# A minibinder on the loops and helices of dihydrofolate reductase

The binder covers a patch of dihydrofolate reductase where loops meet helical segments, mixing prolines and leucines with charged side chains. All structures and outcomes here are model predictions, not experimental results.

Target: MNFIVAADLDYGIAKNGDLLARLPKDLQFFKEKTLGNVVIMGRKTLESLPGKKPLPGRTTLILSRSPEYTCENAVVLHSAGEVLTWLKERQIPEEQVFVSGGAEIYRLFMEYCQVGYLTKIYHRFGADRHIENMEQDAHWQETYRSPRQEENGYAYEWITYRRKE

Starting binder, 64 residues: QEEEEELEEEIEEALKEYMEVMGYKDEEDFREKNPEEYETAKEYLEEARKNKFSPNKIYIYIFR

Structure prediction before any mutation:
């Protein structure tokens, strides 16, 4: 499967439950990658979306430990094992599956990811949620890096990592 | 009452900031250059008005 994430220079991904920056071209990039595909997210990430509703045009899997939690137009699952079983039973191609946060969900599914889409923001926001630094992880190799992007006073690049193993 | 006036100001500011960031000169320019995006933005702001929530997710909503 893939992970997709925007992170700053400290590998921060969120502060006070919100995105670190408003980057329209990066939001469009996320849409283009995930539209028509499966996204995996935690309950907190789902609840940070407008109206606390799934993004349209995706198959949304929500991982929650709460057996009573439900969400219209999404599939609620309760463990990584249930997510993997759900995908296998439907023969979902791994390239169509995108782990999209938050921090605990990235941590839980990272070992199953072969490709990572990182938006690297050249700023330090003082985030309170982080992902692991894949630039210093020998298991990950950079295979693509976009030209420099600039929006809203921030510079960033789209970087693709592929797992060596 | 005061809360309704504050929300209306937030709604006006959210649209204004969005247009400035995206390079639209004003609402007429926004509507003319990207009518579908404009209608989506207005839909979100009307939902915020009716349901009395802060319009702080306008970017995510538009690019959803």
């Amino acid at each position: 499967m893939n992970f997709i994430v925007a992170a700053d220079l400290d590998y921060g991904i969120a502060k006070n439950g919100d995105l670190l920056a408003r980057l329209p071209k990066d939001l469009q990039f996320f849409k283009e990658k995930t539209l028509g595909n499966v996204v995996i997210m935690g309950r907190k990430t789902l609840e940070s979306l407008p109206g606390k509703k799934p993004l349209p045009g995706r198959t949304t899997l929500i991982l929650s430990r709460s057996p009573e939690y439900t969400c219209e137009n999404a599939v609620v699952l309760h463990s990584a094992g249930e997510v993997l079983t759900w995908l296998k039973e439907r023969q979902i191609p791994e390239e169509q599956v995108f782990v999209s946060g938050g921090a605990e969900i990235y941590r839980l599914f990272m070992e199953y990811c072969q490709v990572g889409y990182l938006t690297k923001i050249y700023h330090r926001f003082g985030a309170d949620r982080h992902i692991e630094n894949m630039e210093q992880d020998a298991h990950w190799q950079e295979t693509y890096r976009s030209p420099r992007q600039e929006e809203n006073g921030y510079a960033y690049e789209w970087i693709t990592y592929r797992r060596k193993e | 009452q005061e809360e309704e006036e504050e929300l209306e100001e937030e709604i006006e500011e959210a649209l204004k900031e969005y247009m400035e960031v995206m390079g639209y000169k004003d609402e007429e320019d926004f509507r003319e250059k990207n009518p579908e995006e404009y209608e989506t933005a207005k839909e979100y702001l009307e939902e915020a008005r009716k349901n009395k929530f802060s319009p702080n997710k306008i970017y995510i909503y538009i690019f959803r």

Initially, the binder's helix 4 runs across target Leu19, Arg22, Pro24, Leu27 and Pro50, with its Lys57 forming a salt bridge to target Asp18. Helix 1 touches target Pro24 and Asn152. Each step edits the running best and is compared with it. Edited residues always belong to the binder.

## The start of helix 4 and the face of helix 1

Step 1 changes Phe53 to Tyr, in a loop, and Pro55 to Ile, in helix 4. The predicted change in binding is a large increase. Neither old residue has a steady contact. Now Tyr53 lies against target Pro50 and hydrogen-bonds to the backbone of Gly51, while Ile55 meets target Arg22. Helix 1 also shifts, bringing Val21 against target Lys25 and Gln28. The added hydroxyl and nonpolar surface may both help, but their effects cannot be separated. Both edits carry forward.

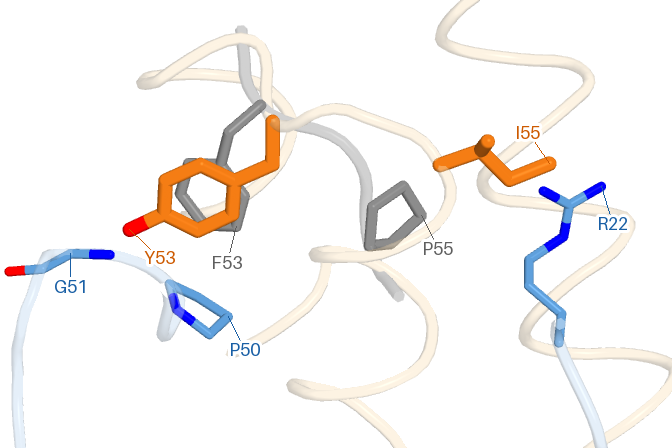
Phe53 to Tyr and Pro55 to Ile with target Arg22, Pro50 and Gly51, the old binder overlaid on the new pose (old side chains gray, new orange, target blue). These views use one predicted model apiece and draw its polar contacts as dashes; the text counts only contacts that most of the models share.

Step 2 changes Val21 to Gln in helix 1, which greatly weakens the predicted interaction. Valine rests on target Pro24, Lys25 and Gln28, whereas glutamine keeps only Lys25. A compact nonpolar group seems to suit this surface better than a flexible amide. Val21 stays.

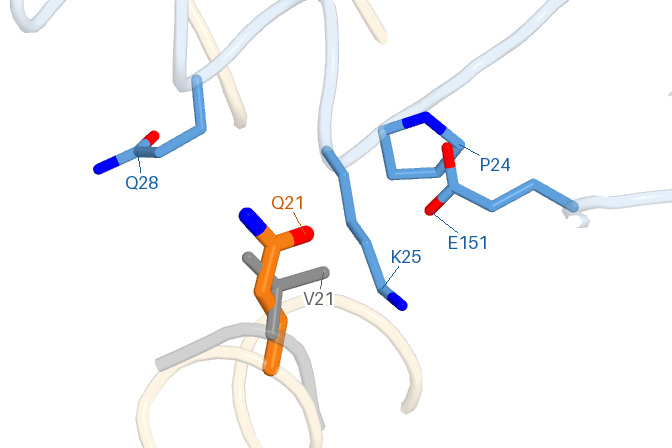
Val21 to Gln with target Pro24, Lys25, Gln28 and Glu151.

## The binder's C-terminal end

Step 3 introduces Phe63 to Tyr in helix 4, which is expected to lower binding sharply. Phenylalanine sits against target Pro24, Leu27 and Gln28; with tyrosine, no reliable pose emerges. The hydroxyl may be hard to accommodate on this largely nonpolar patch. Phe63 stays.

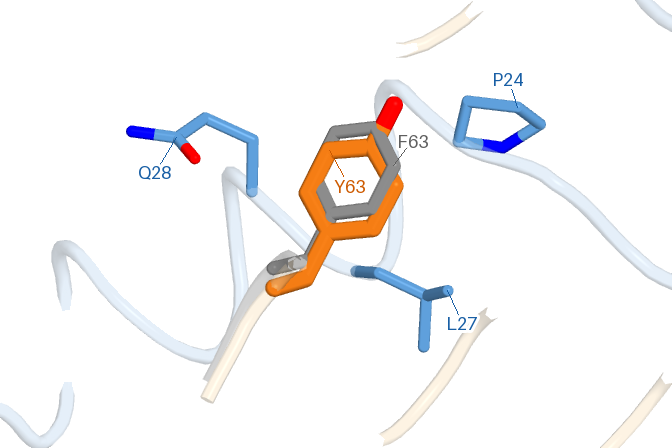
Phe63 to Tyr with target Pro24, Leu27 and Gln28.

Step 4 changes the terminal Arg64 to Lys, which, per the model, probably leaves recognition intact. Arginine touches target Pro56 and lies near the like-charged Lys31. Lysine instead meets target Leu27, Phe30 and Leu55. Both hydrogen-bond through their backbone to target Arg58, which may make the swap tolerable. Arg64 stays.

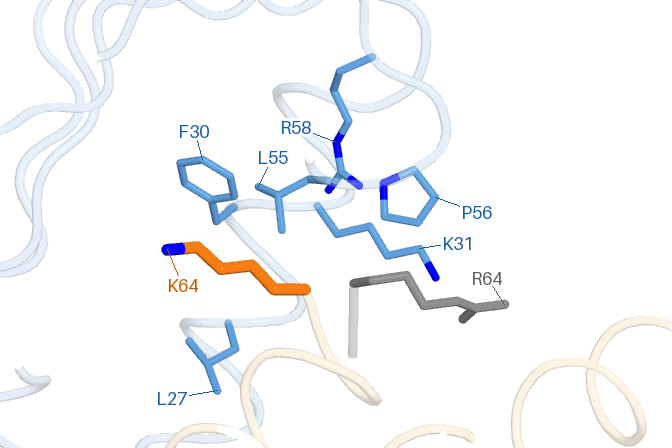
Arg64 to Lys with target Leu27, Phe30, Lys31, Leu55, Pro56 and Arg58.

## Helix 4 and its flanking helices

Step 5 combines Glu17 to His in helix 1 with Ile55 to Leu, Asn56 to Ala and Lys57 to Phe in helix 4. The modelled complex is greatly destabilized, with no dependable pose. The original residues touch target Pro24, Arg22, Asp18 and Pro50. Alanine cannot reproduce the side-chain hydrogen bonding of Asn56 to target Asp18 and Arg22, a plausible cause, though none is isolated. All four are discarded.

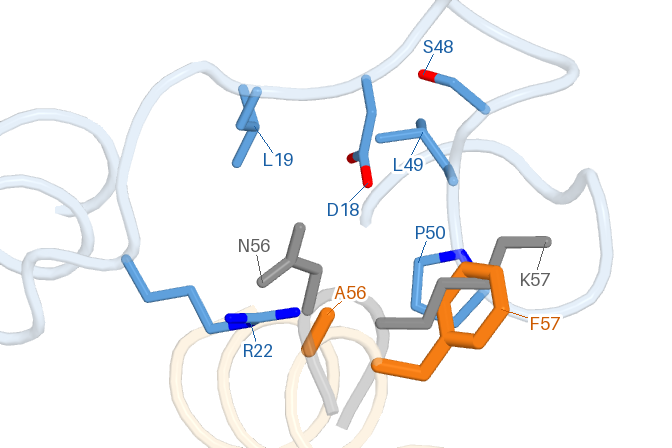
Asn56 to Ala and Lys57 to Phe with target Asp18, Leu19, Arg22, Ser48, Leu49 and Pro50.

Step 6 makes Glu47 to Gln in helix 3, Tyr53 to His, Ile55 to Ala and Lys57 to Ile. Predicted affinity falls steeply, and the binder has no convincing placement. The edits remove the charge that pairs Glu47 with target Lys53 and alter three side chains resting on target Pro50 or Arg22. Any could contribute, and none is kept.

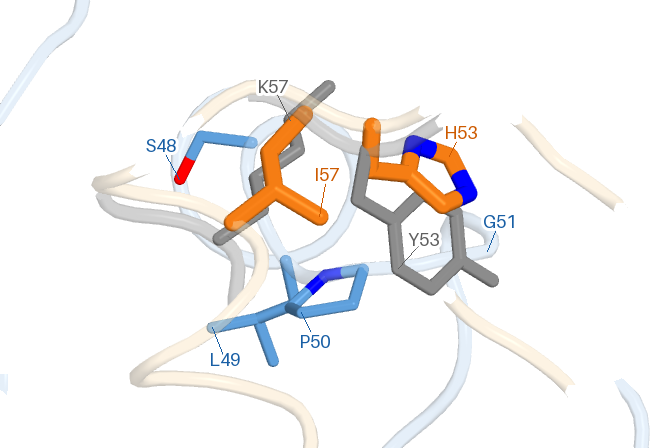
Lys57 to Ile and Tyr53 to His with target Ser48, Leu49, Pro50 and Gly51, the variant overlaid on the earlier pose.

Step 7 changes Met22 to Phe in helix 1, and the predicted change in binding is a decrease. Both side chains touch target Gln28, but with phenylalanine the binder's Val21 and Phe63 lose that contact. The rigid ring may crowd its neighbours away. The edit is dropped.

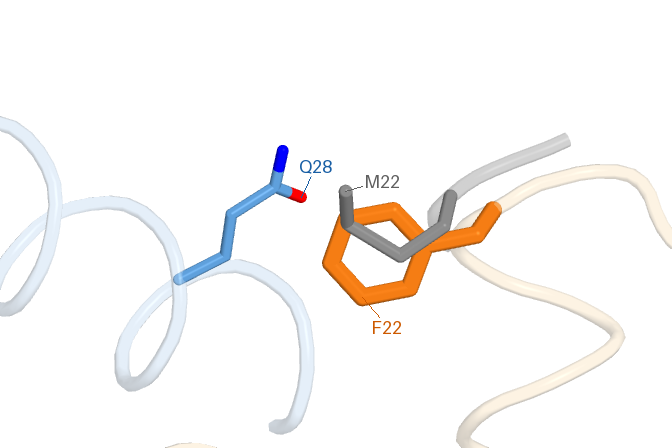
Met22 to Phe with target Gln28.

Step 8, Lys57 to Asp, greatly weakens the modelled interaction. Position 57 still touches target Pro50, but Tyr53 loses its hydrogen bond to target Gly51, and Val21 leaves target Pro24 and Gln28. A short acid may be unwelcome near target Asp18, the lysine's partner in the starting design. Lys57 stays.

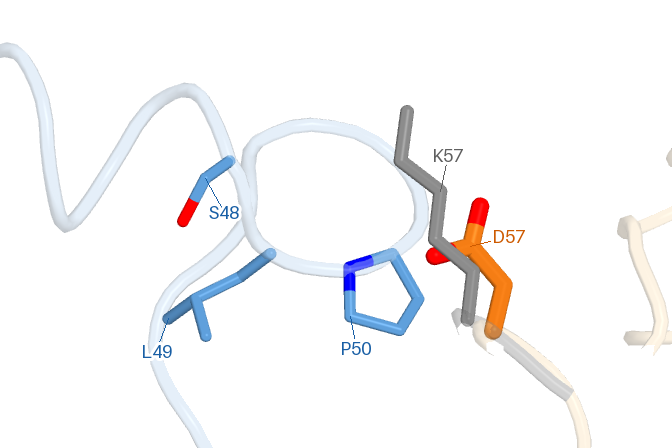
Lys57 to Asp with target Ser48, Leu49 and Pro50.

Step 9 introduces Tyr18 to Arg in helix 1 and Glu47 to Phe, together expected to lower binding sharply. No trustworthy pose is found. Phenylalanine cannot maintain the salt bridge to target Lys53. Tyr18 has no steady target contact, though it might support the binder's fold. Neither edit is kept.

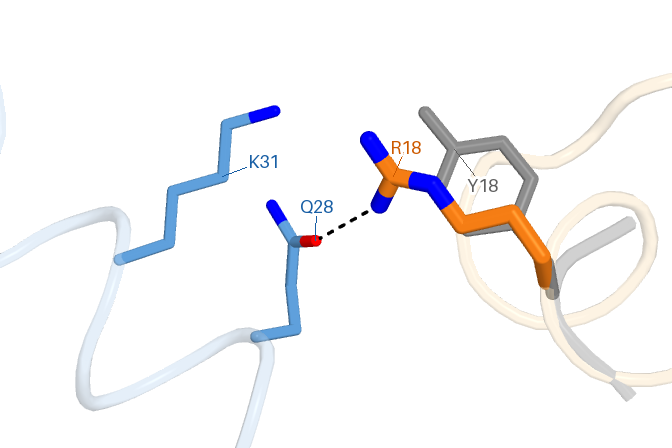
Tyr18 to Arg with target Gln28 and Lys31.

Step 10 changes Asn56 to Gln, which, per the model, probably impairs recognition severely. Asparagine nestles against target Asp18 and Arg22 and hydrogen-bonds to both; glutamine only grazes target Leu19. The amide is the same but sits one carbon farther out, so reach appears critical. Asn56 stays.

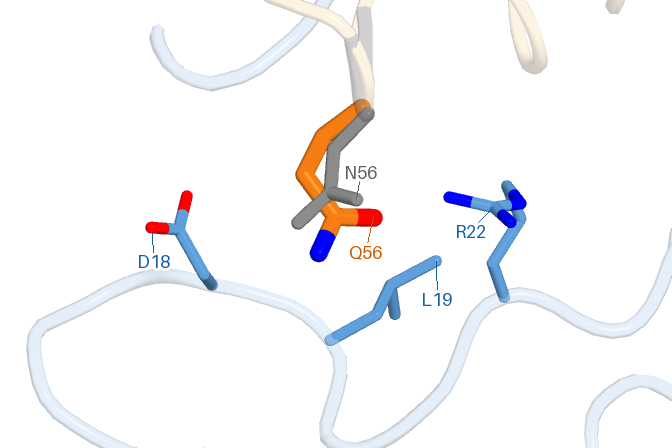
Asn56 to Gln with target Asp18, Leu19 and Arg22.

## Around target Pro24 and Gln28

Step 11 pairs Tyr44 to Leu in helix 3 with Phe63 to Tyr, and the modelled complex is greatly destabilized. Position 44 loses a faint contact with target Pro56. This time Tyr63 does sit on target Pro24, Leu27 and Gln28, but Val21 loses Pro24 and Gln28. Tyrosine can therefore occupy the site, perhaps at its neighbour's expense. Both edits are dropped.

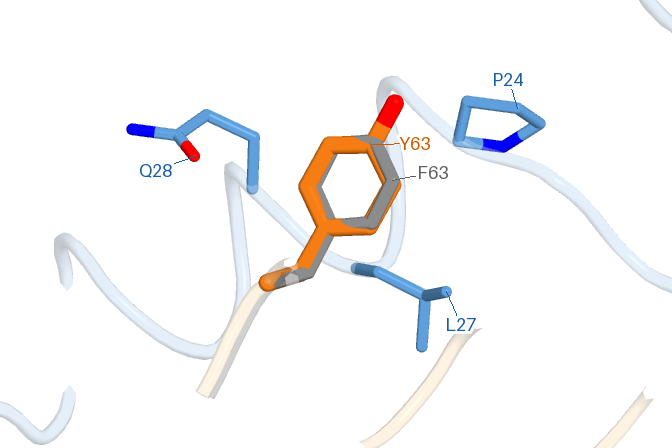
Phe63 to Tyr with target Pro24, Leu27 and Gln28.

Step 12 shortens Glu17 to Asp, and predicted affinity rises. Both acids touch target Pro24. The binder's Arg64 no longer lies close to target Lys31, but that also happens in step 10, so the contacts do not explain the gain. Asp17 joins the running best.

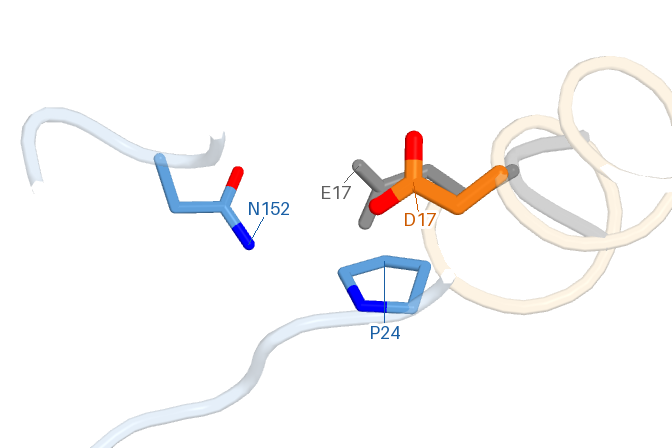
Glu17 to Asp with target Pro24 and Asn152.

Step 13 combines Tyr53 to Phe, Ile60 to Pro in helix 4, Phe63 to Tyr and Arg64 to Glu. The predicted change in binding is a large decrease, with no reliable pose. Position 53 loses its hydroxyl, the terminal side chain reverses charge, and the unfavorable Tyr63 returns. Proline may also distort the helix where Ile60 meets target Leu19 and Pro50. All four are discarded.

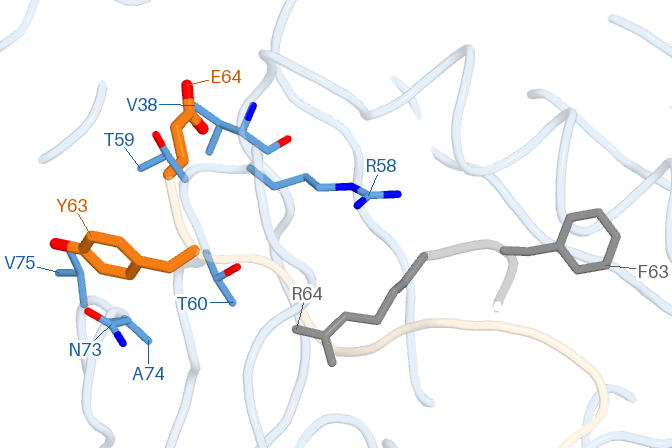
Arg64 to Glu and Phe63 to Tyr with target Val38, Arg58, Thr59, Thr60, Asn73, Ala74 and Val75, the variant overlaid on the earlier pose.

Step 14 makes Met22 to Gln, Asn34 to Asp in a loop, Lys57 to Gln and Tyr61 to Leu in helix 4. Together they strengthen the predicted interaction. Gln22 hydrogen-bonds to target Gln28, which methionine only touches. Gln57 keeps the contact with target Pro50 and adds a hydrogen bond to the backbone of Ser48. Leu61 rests on Pro50 as tyrosine does, and position 34 remains without steady contact. The new hydrogen bonds are plausible contributors, but neither is tested alone. All four edits carry forward.

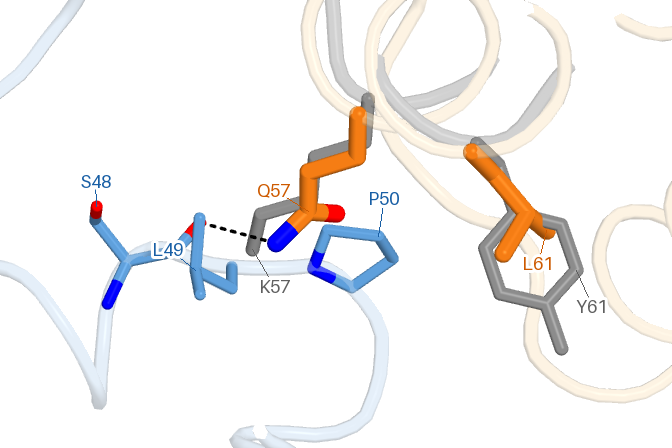
Lys57 to Gln and Tyr61 to Leu with target Ser48, Leu49 and Pro50.

Step 15 introduces Val21 to Ala, Gln22 to Glu, Tyr59 to Gln in helix 4 and Arg64 to Phe, together expected to lower binding sharply. Glu22 still bonds to target Gln28, Gln59 still meets target Arg22 and Leu27, and Phe64 gains nonpolar neighbours in target Leu27, Phe30 and Leu55. However, Ala21 trades valine's packing for a backbone hydrogen bond to Gln28, and Asn56 loses hold of target Leu19 and Arg22. These losses may outweigh the gains. None of the edits is kept.

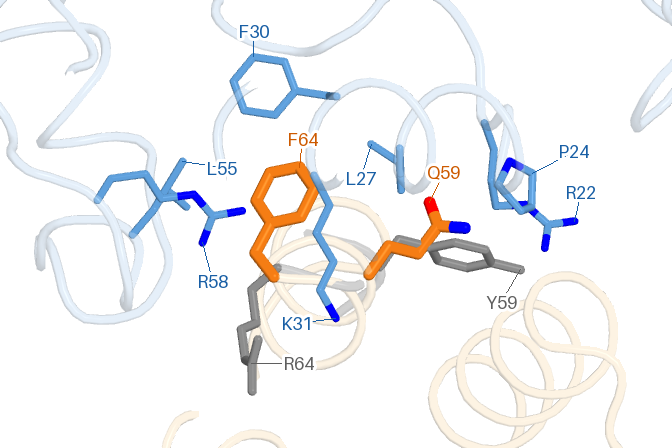
Arg64 to Phe and Tyr59 to Gln with target Arg22, Pro24, Leu27, Phe30, Lys31, Leu55 and Arg58.

## The binder's framework and the target's Pro50 loop

Step 16 changes Glu12 to Gln in helix 1, Tyr24 to Phe in a loop, Phe30 to Leu in helix 2 and Asn51 to Gly in helix 3. Per the model, this probably impairs recognition. None of these positions steadily touches the target before or after, yet Tyr53 loses its hydrogen bond to target Gly51. An indirect effect through the binder's fold is possible. All four are dropped.

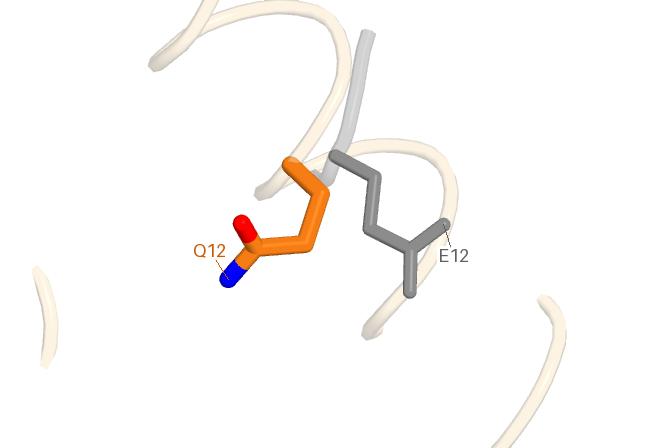
Glu12 to Gln, with no target residue near enough to be drawn.

Step 17 pairs Glu47 to Asp with Ile60 to His, and the modelled complex is destabilized. The shorter acid loses the salt bridge to target Lys53. Histidine keeps target Leu19 and Pro50 and adds Leu49, but a polar ring may suit these nonpolar neighbours poorly. Tyr53 again loses its hydrogen bond. Neither edit is kept.

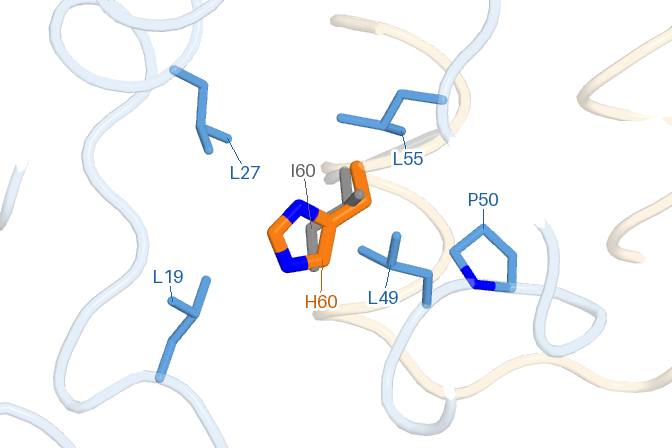
Ile60 to His with target Leu19, Leu27, Leu49, Pro50 and Leu55.

Step 18 makes Tyr44 to Val, Ile55 to Glu, Leu61 to Phe and Phe63 to Trp, and predicted affinity falls. Glu55 adds a salt bridge to target Arg22, Phe61 stays on target Pro50, and Trp63 keeps its packing while hydrogen-bonding to target Gln28 and, through its backbone, Lys31. Only the faint touch of position 44 on target Pro56 and that of Asn56 on target Leu19 are lost, so the contacts hardly explain the decline. All four are discarded.

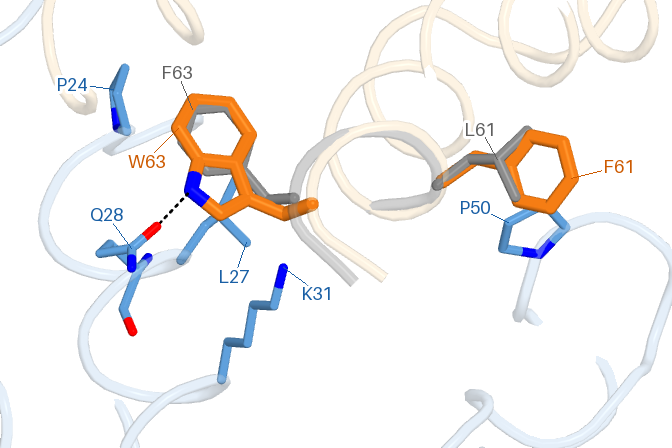
Phe63 to Trp and Leu61 to Phe with target Pro24, Leu27, Gln28, Lys31 and Pro50.

Step 19 combines Tyr53 to Trp with Ile60 to Thr, and the predicted change in binding is a decrease. Both positions keep target Pro50, but Trp53 loses Gly51 and its hydrogen bond, and the smaller, more polar Thr60 loses target Leu19. The Glu47 salt bridge also disappears. Either edit could be responsible, and neither is kept.

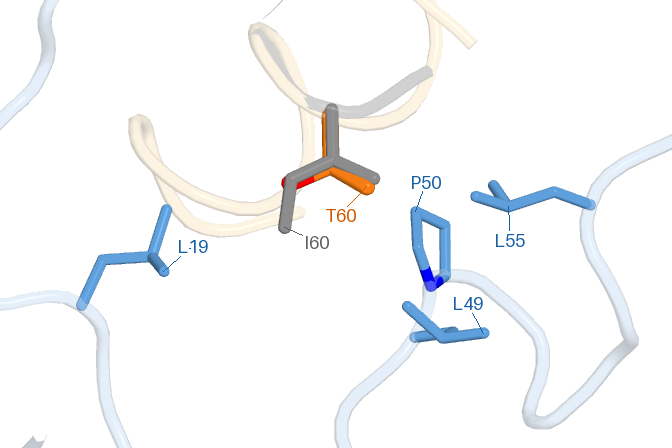
Ile60 to Thr with target Leu19, Leu49, Pro50 and Leu55.

## What this surface asks of a binder

The overall best is the design from step 14, with a confidently modelled interface and far better predicted binding than the start. It carries Glu17 to Asp, Met22 to Gln, Asn34 to Asp, Phe53 to Tyr, Pro55 to Ile, Lys57 to Gln and Tyr61 to Leu.

Final binder: QEEEEELEEEIEEALKDYMEVQGYKDEEDFREKDPEEYETAKEYLEEARKNKYSINQIYILIFR

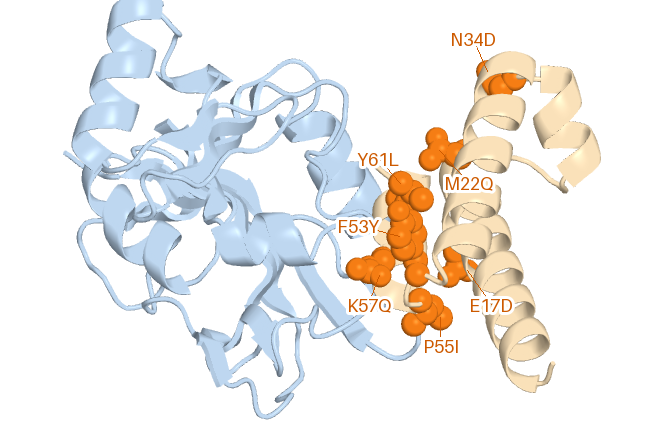
The whole final complex, target pale blue and binder pale orange, with side chains that differ from the start as orange spheres.

The predictions favor nonpolar side chains at binder Val21 and Phe63, against the target's Pro24 and Gln28 region, with the short acid Asp17 nearby. They favor Asn56, whose short amide bonds to target Asp18 and Arg22. Single edits support each of these choices.

Combined edits give less certain support to Tyr53 bonding to target Gly51, Ile55 on Arg22, Ile60 across Leu19 and Pro50, and Glu47 reaching Lys53. The same holds for the neutral amides Gln22 and Gln57, which bond to target Gln28 and Ser48. Binder Tyr59 and Leu61 complete the packing, and position 64 accepts arginine or lysine.

The predictions argue against glutamine at 21 or 56, phenylalanine at 22, aspartate at 57 and tyrosine at 63. On this surface they favor side chains of the right reach and shape over simply adding contacts.